# Side-chain substitutions in a nanobody against a nucleotidyl transferase domain protein

How can a binder cover a large, greasy tryptophan while also satisfying the charged and polar groups around it? That is the problem posed by this mostly helical site on a polymerase nucleotidyl transferase domain-containing protein from Eubacteriales. The binder is a nanobody (VHH). All structures here are modelled, and all effects on binding are computed from them rather than measured.

Target sequence: MSQNVKIYKENYENLPGRFIEKIEHDIRYLLERDIAGLKRVYLFGSCARGNVRSSSDVDLMVVTEQKISDRALAADIRWSLDEPINGVRTDVVYKNEASEGMQGVFENVVNREKKMILEVLG

Starting nanobody: EVQLVESGGGLVQPGGSLTLSCAASGFTFSSYSMAWYRQAPGKKRELVAAILKGGSEFYMDSVKGRFTISRDNAKNSVYLQMNSLRAEDTAVYYCARRGKDTSSVDSWGQGTLVTVSS

The two are predicted to dock like this:
């Protein structure tokens, strides 16, 4: 019944503080939205590589069991996380468990660098 | 006190057009991102369109190309131009303010009813 989650702080704790603050805000936001079938969230892009610049965004991959059918919710999350906190905004990519496993030339880079930051257990 | 007052709702035929207005007071309007949400009977309140304090616009897929959100910071107002209206657009439409330095809506208007019916 209760959602059981694990947060992988080791995958973002060495970033500059304003990126840590944004990532932790985004995790809390995503958990509060009660996203049906949420399984895990990955960090990718410059934050995952550890080479952020002052203009860098947070890049999150939100993975659900099935494709998010609530299109209004998906849009609401995207516009909400775009809000800068201390100048840091977040871009969101949605995947489901079937599409997460697919391989392509362009997707191999993201799959190699991505780091899990939130996992729904059970 | 923050106030958001919607107007412009009404009865309109399918294919018709309507402009919703939201007058804001009690805060520094230009510093906040604003949105329109709607709620049909028996349904959850859902985002329709948002306009950020920087001017970026977001739309749910079903209204893209038909609805346009805009703001006028001099008049403390946000607008929703609705064209090519369909029966499924029937709902109470709410003006919303996103909280400063947060992703959450922190203020809602009372709503204005839009009915699309032949």
């Amino acid at each position: 019944m209760s959602q059981n989650v694990k947060i992988y702080k080791e995958n973002y704790e060495n970033l500059p503080g304003r990126f840590i603050e944004k990532i932790e805000h985004d995790i809390r936001y995503l958990l509060e939205r009660d996203i049906a079938g949420l399984k895990r969230v990955y960090l990718f892009g410059s934050c995952a590589r550890g080479n952020v610049r002052s203009s860098s965004d947070v890049d999150l991959m939100v993975v659900t069991e099935q494709k998010i059918s609530d299109r209004a919710l998906a849009a609401d999350i995207r516009w909400s996380l775009d809000e800068p906190i201390n100048g840091v905004r977040t871009d969101v990519v949605y995947k489901n468990e079937a599409s997460e496993g697919m391989q392509g030339v362009f997707e191999n880079v993201v799959n190699r660098e991505k780091k899990m930051i939130l996992e729904v257990l059970g | 006190e923050v106030q958001l007052v919607e107007s412009g709702g009404g009865l309109v035929q399918p294919g018709g057009s309507l402009t919703l207005s939201c007058a804001a007071s009690g805060f520094t309007f230009s510093s906040y991102s604003m949105a329109w949400y709607r709620q049909a009977p028996g349904k959850k309140r859902e985002l329709v369109a948002a306009i950020l304090k920087g001017g970026s616009e977001f739309y749910m897929d079903s209204v893209k190309g038909r609805f346009t959100i805009s703001r006028d910071n001099a008049k403390n107002s946000v607008y929703l131009q609705m064209n090519s209206l369909r029966a499924e657009d029937t709902a109470v439409y709410y003006c919303a303010r996103r909280g400063k330095d947060t992703s959450s809506v922190d203020s809602w208007g009372q709503g204005t009813l839009v009915t699309v019916s032949s």

Residues are numbered sequentially along each chain, not by an antibody scheme. At the start, binder Ala35, Leu47, Ala50, Leu52, Phe58 and Arg98 surround target Trp79. Binder Lys44 pairs with target Asp70, binder Asp61 with target Arg71, and binder Lys53 and Arg98 with target Glu83. Each round makes one substitution in the running best, initially this starting design.

## Round 1: R98V

What happens when the binder's CDR3 Arg98 becomes valine? The variant is predicted to bind worse. Arginine lies against target Trp79, hydrogen-bonds to the backbone of Trp79 and Ser80, and forms a salt bridge with Glu83. The variant cannot be placed reliably, but a short hydrocarbon side chain can supply none of those polar interactions, which probably explains the loss.

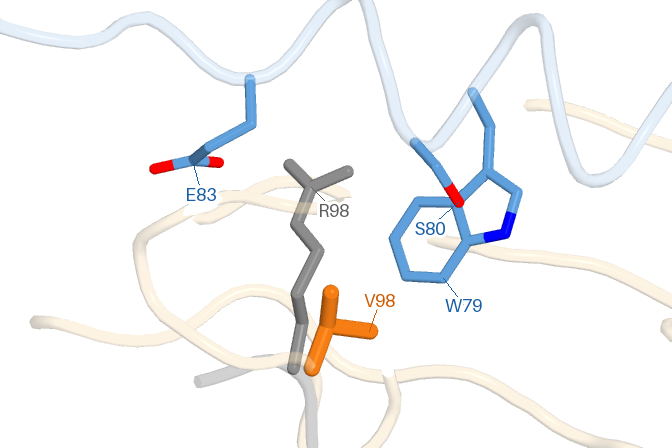
R98V laid onto the earlier design's pose, with the old side chain gray, the new one orange, and target Trp79, Ser80 and Glu83 blue. Each close-up shows one of several predicted models, with close polar atoms joined by dashes; the description keeps to bonds found in a majority of the models.

## Round 2: S103N

How does asparagine fare in place of the binder's CDR3 Ser103? It is predicted to bind worse. Serine nestles against target Tyr29 and Ser80 and hydrogen-bonds with the latter. Asparagine is also polar, but its larger amide may not fit the same space. Its own contacts are unknown because the modelled complex is uncertain.

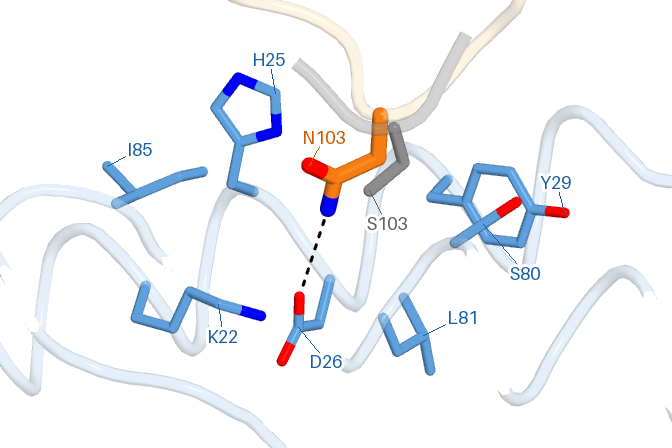
S103N with nearby target residues, including His25, Tyr29 and Ser80.

## Round 3: Y59I

What does exchanging the binder's CDR2 Tyr59 for isoleucine do? Predicted binding gets worse, so the starting design remains the running best. Tyrosine only grazes target Ala75, and the variant has no dependable placement, so contacts do not explain the result. The ring may help support the nanobody's own structure.

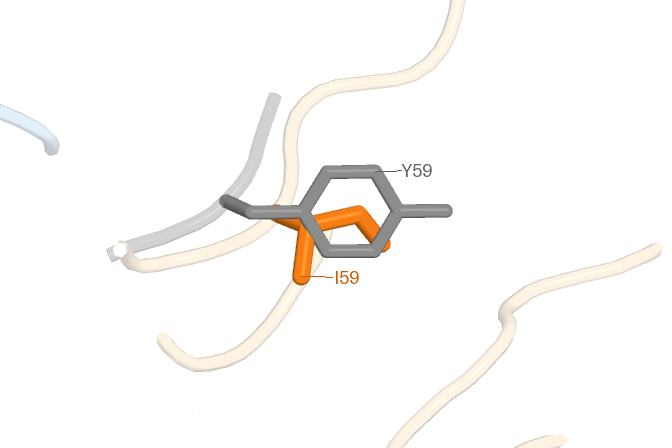
Y59I, with no target residue close enough to be drawn.

## Round 4: R98K

How does lysine compare with arginine at binder position 98? It is predicted to bind far better, and R98K enters the running best. Lysine keeps the same interactions with the target: packing on Trp79, hydrogen bonds to the Trp79 and Ser80 backbone, and the Glu83 salt bridge. The gains appear elsewhere, as binder Leu52 meets target Asp82 and binder Phe58 meets target Arg78. Lysine's compact charged tip may let the surfaces settle together better than arginine's broad guanidinium group does.

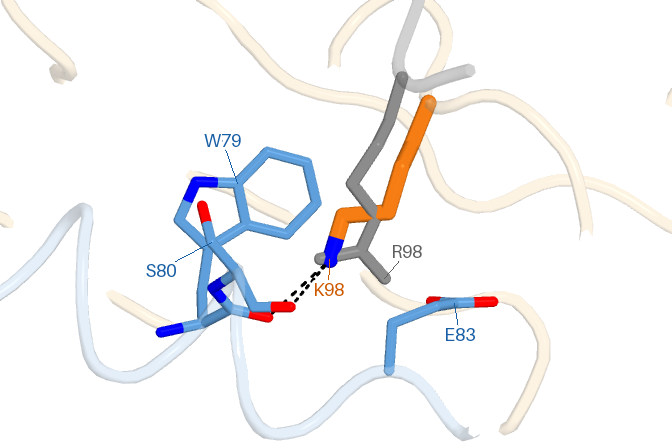
R98K beside target Trp79, Ser80 and Glu83.

## Round 5: S103D

What follows when binder Ser103 becomes aspartate? The design is predicted to bind far worse. Serine touches target Tyr29 and Ser80 and hydrogen-bonds to the Ser80 backbone, whereas aspartate yields no trustworthy arrangement. Like asparagine, it may be too large. It also brings a charge that is costly to bury, and its side chain cannot donate a hydrogen bond.

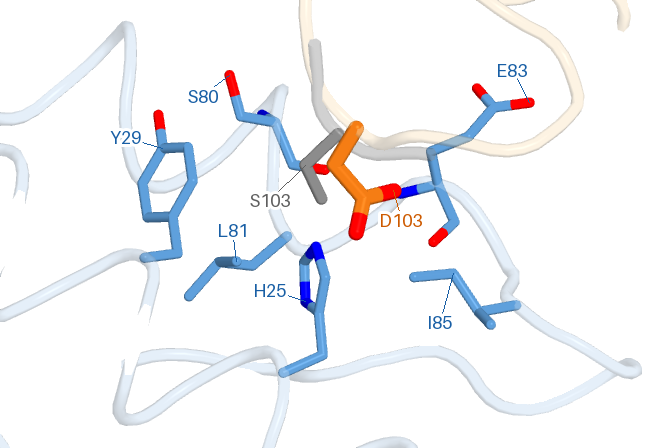
S103D laid onto the earlier design's pose, among target residues including His25, Tyr29, Ser80 and Glu83.

## Round 6: T102N

What is the effect of asparagine in place of the binder's CDR3 Thr102? Far worse binding is predicted. Threonine makes only glancing contact with target Glu83 and Ile85, and the variant's position on the target is unresolved, leaving the size of the loss unexplained. One possibility is that branched threonine helps shape the loop that carries binder Lys98 and Ser103.

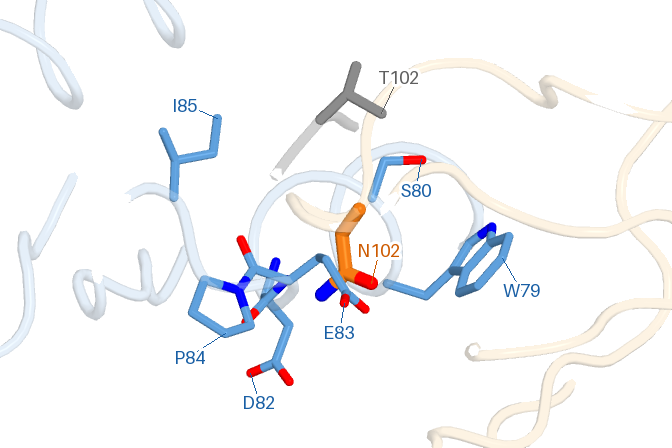
T102N laid onto the earlier design's pose, near target residues including Glu83, Pro84 and Ile85.

## Round 7: K98G

How does the design respond when binder Lys98 becomes glycine? It is predicted to bind far worse, and lysine stays. No reliable complex emerges, but glycine has no side chain to cover target Trp79, reach the Trp79 and Ser80 backbone, or pair with Glu83. Together with valine, it suggests that this position needs both reach and positive charge.

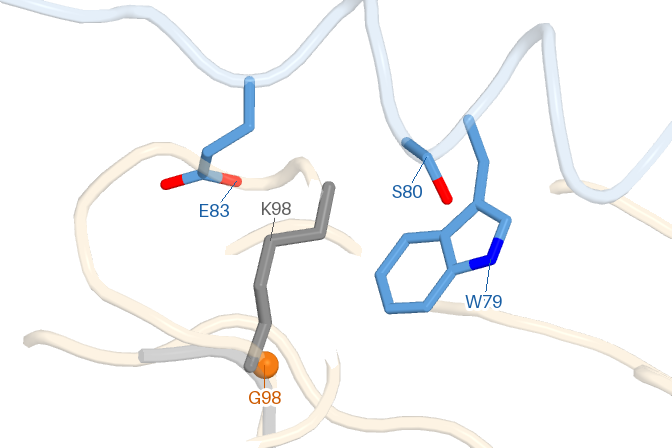
K98G laid onto the earlier design's pose, with target Trp79, Ser80 and Glu83.

## Round 8: S104F

What comes of replacing the binder's CDR3 Ser104 with phenylalanine? This variant is predicted to bind better, so S104F joins R98K in the running best. Serine has no consistent partner, while the ring packs against target His25, Arg28, Tyr29 and Glu32. Neighboring binder Ser103 also gains packing and hydrogen bonds with target His25. The benefit plausibly comes from covering the rings and side-chain stems along this helix.

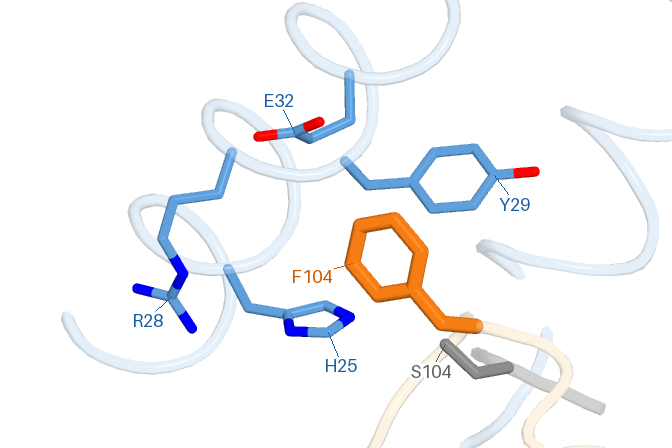
S104F with target His25, Arg28, Tyr29 and Glu32.

## Round 9: F104T

How does threonine perform at binder position 104? It is predicted to bind worse than phenylalanine. Like serine, it makes no lasting contact with the target, so the ring's packing along the helix disappears. Binder Ser103 also loses packing and a hydrogen bond with target His25. A small side chain seems unable to span the gap.

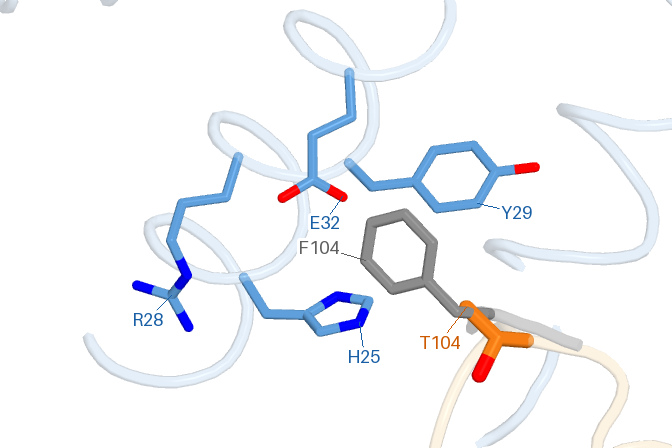
F104T with target His25, Arg28, Tyr29 and Glu32.

## Round 10: F104Y

What if binder Phe104 becomes tyrosine? Predicted binding is about the same, and the running best keeps phenylalanine. Tyrosine still packs on target Tyr29 and adds a hydrogen bond to Glu32, but gives up the ring's other packing. Binder Ser103 also loses some contact with target His25. The new polar bond appears to roughly offset these losses.

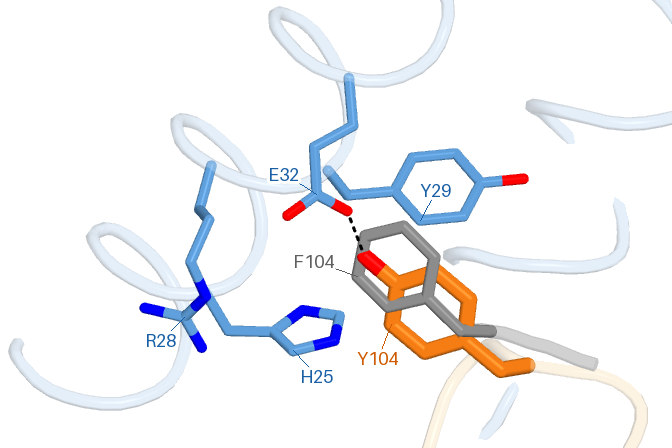
F104Y with target His25, Arg28, Tyr29 and Glu32.

## Round 11: F58M

How does methionine compare with the binder's CDR2 Phe58? The methionine variant is predicted to bind far worse. Phenylalanine rests against target Trp79 and Asp82, while methionine keeps only Trp79. Despite some new packing elsewhere, binder Tyr37 loses a hydrogen bond to target Trp79, and binder Leu47 and Asp61 lose packing on target Ala75 and Arg71, respectively. A flat, rigid ring may seat this whole face in a way that a flexible chain cannot.

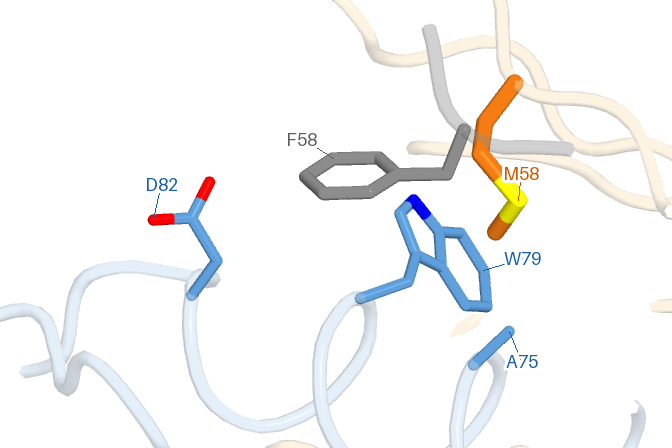
F58M beside target Ala75, Trp79 and Asp82.

## Round 12: L52Y

What does tyrosine do in place of the binder's CDR2 Leu52? It leaves predicted binding essentially unchanged, and leucine is retained. In this comparison leucine only skims target Asp82 and Glu83, whereas tyrosine packs on Trp79 and hydrogen-bonds to Asp82. Among other shifts, binder Lys53 loses its salt bridge to target Glu83, and binder Tyr37 its hydrogen bond to target Trp79. Gains and losses seem to cancel.

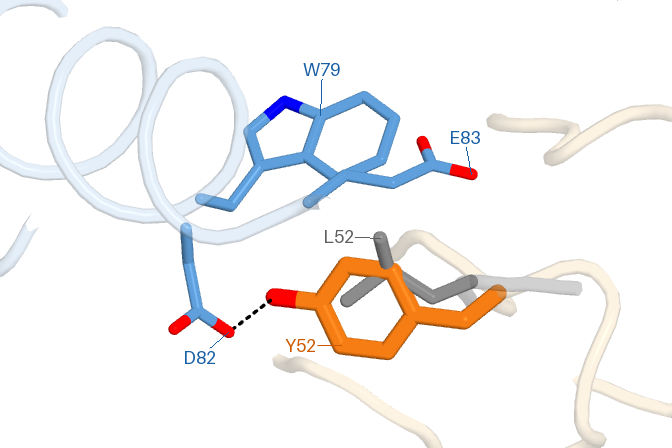
L52Y beside target Trp79, Asp82 and Glu83.

## Round 13: M34T

What happens when the binder's CDR1 Met34 becomes threonine? The design is predicted to bind better, and M34T is carried forward with R98K and S104F. Both residues hardly reach target Trp79, so direct contact offers no explanation. Binder Lys98 does gain packing on target Ser80. Position 34 usually points into a nanobody's core, so the substitution may subtly reposition the nearby loops.

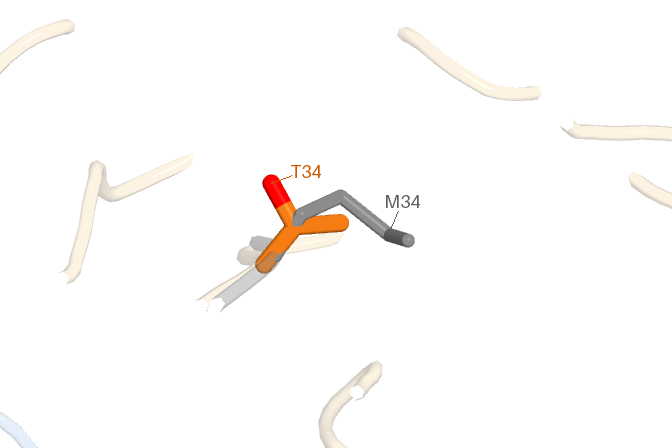
M34T, with no target residue close enough to be drawn.

## Round 14: V105I

What is the result of changing the binder's CDR3 Val105 to isoleucine? The two are predicted to bind about equally well, so valine stays. Each merely brushes target Trp79. Binder Ser33 gains packing on that tryptophan without evident benefit, and the extra carbon at position 105 appears simply to be tolerated.

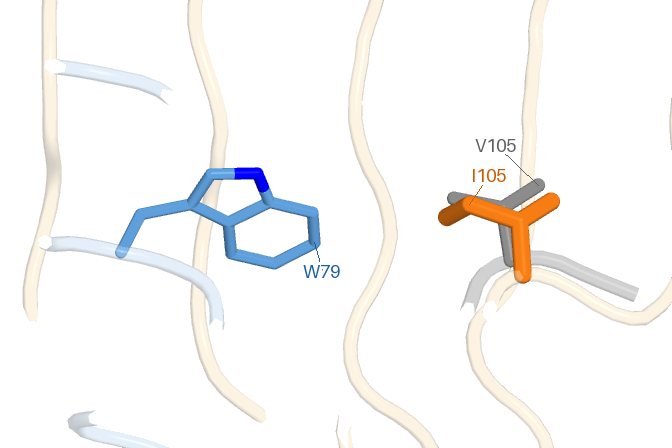
V105I near target Trp79.

## Round 15: Y59N

How does asparagine fare in place of binder Tyr59? Worse binding is predicted. The faint contact with target Ala75 vanishes, and although binder Phe104 picks up target Arg28, binder Tyr37, Leu47 and Leu52 lose interactions with target Trp79, Ala75 and Asp82, respectively. Since both hydrophobic isoleucine and polar asparagine fall short, tyrosine may be bracing the binding face.

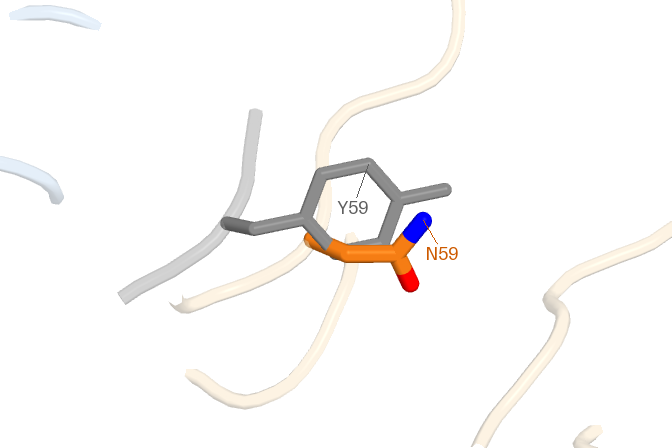
Y59N, with no target residue close enough to be drawn.

## Round 16: K98R

What does arginine do at binder position 98 with Thr34 and Phe104 present? It is predicted to bind far worse than lysine. Arginine still packs on target Trp79 and Ser80, but lacks lysine's hydrogen bonds to their backbone and its Glu83 salt bridge. Binder Tyr37 also loses its hydrogen bond to target Trp79. Arginine trailed lysine even when it made the backbone bonds and salt bridge, so the shape of the charged group probably matters as well as its sign.

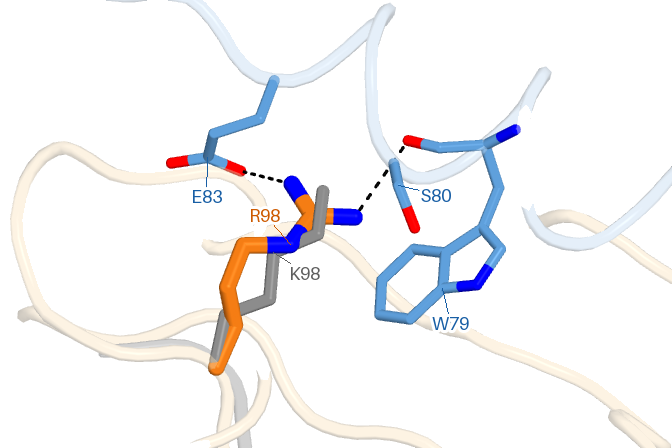
K98R beside target Trp79, Ser80 and Glu83.

## Round 17: S33W

What follows from tryptophan in place of the binder's CDR1 Ser33? The variant is predicted to bind far worse, leaving the running best unchanged. Serine's hydrogen bond to target Glu83 is traded for packing on Trp79. Binder Tyr37 loses its hydrogen bond to target Trp79, binder Lys44 its salt bridge to target Asp70, and binder Leu47 its packing on target Ala75. Such scattered losses suggest that the bulky indole pushes the partners out of register.

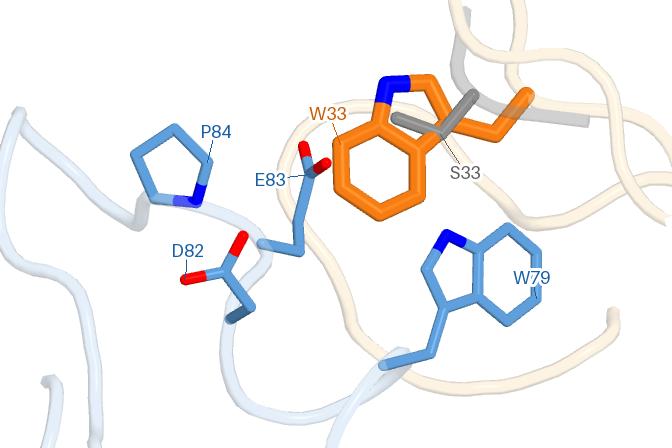
S33W with target Trp79, Asp82, Glu83 and Pro84.

## The design with M34T+R98K+S104F

The best design overall carries M34T+R98K+S104F. It is predicted to bind far better than the start, and its interface is modelled with confidence.

Final nanobody: EVQLVESGGGLVQPGGSLTLSCAASGFTFSSYSTAWYRQAPGKKRELVAAILKGGSEFYMDSVKGRFTISRDNAKNSVYLQMNSLRAEDTAVYYCARKGKDTSFVDSWGQGTLVTVSS

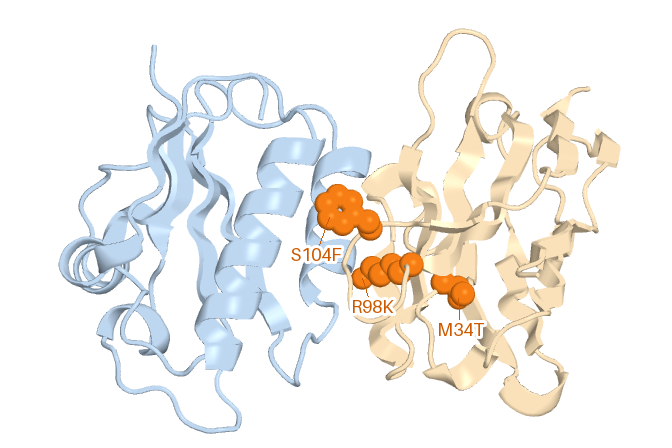
The whole final complex, with the target pale blue, the binder pale orange, and the side chains of M34T+R98K+S104F as orange spheres.

## What this target wants from a binder

The predictions favor a hydrophobic cradle for target Trp79, built from binder Ala35, Leu47, Ala50, Leu52 and Phe58, with a hydrogen bond from Tyr37. Phenylalanine is strongly preferred to methionine at position 58, while position 52 accepts leucine or tyrosine. Around the cradle, binder Lys44, Lys53 and Asp61 meet opposite charges, though no round tests them directly.

In CDR3, the models favor lysine at 98 to link the target's backbone with its Glu83, a small serine at 103, and an aromatic ring at 104 against the helix bearing target Tyr29. Binder positions with little direct contact also count, with threonine preferred at 34 and 102 and tyrosine at 59.

The same predictions argue against arginine or a short side chain at binder position 98, asparagine or aspartate at 103, a small polar residue at 104, and tryptophan in place of Ser33. A new contact is expected to help only when it outweighs what it disturbs elsewhere in the interface.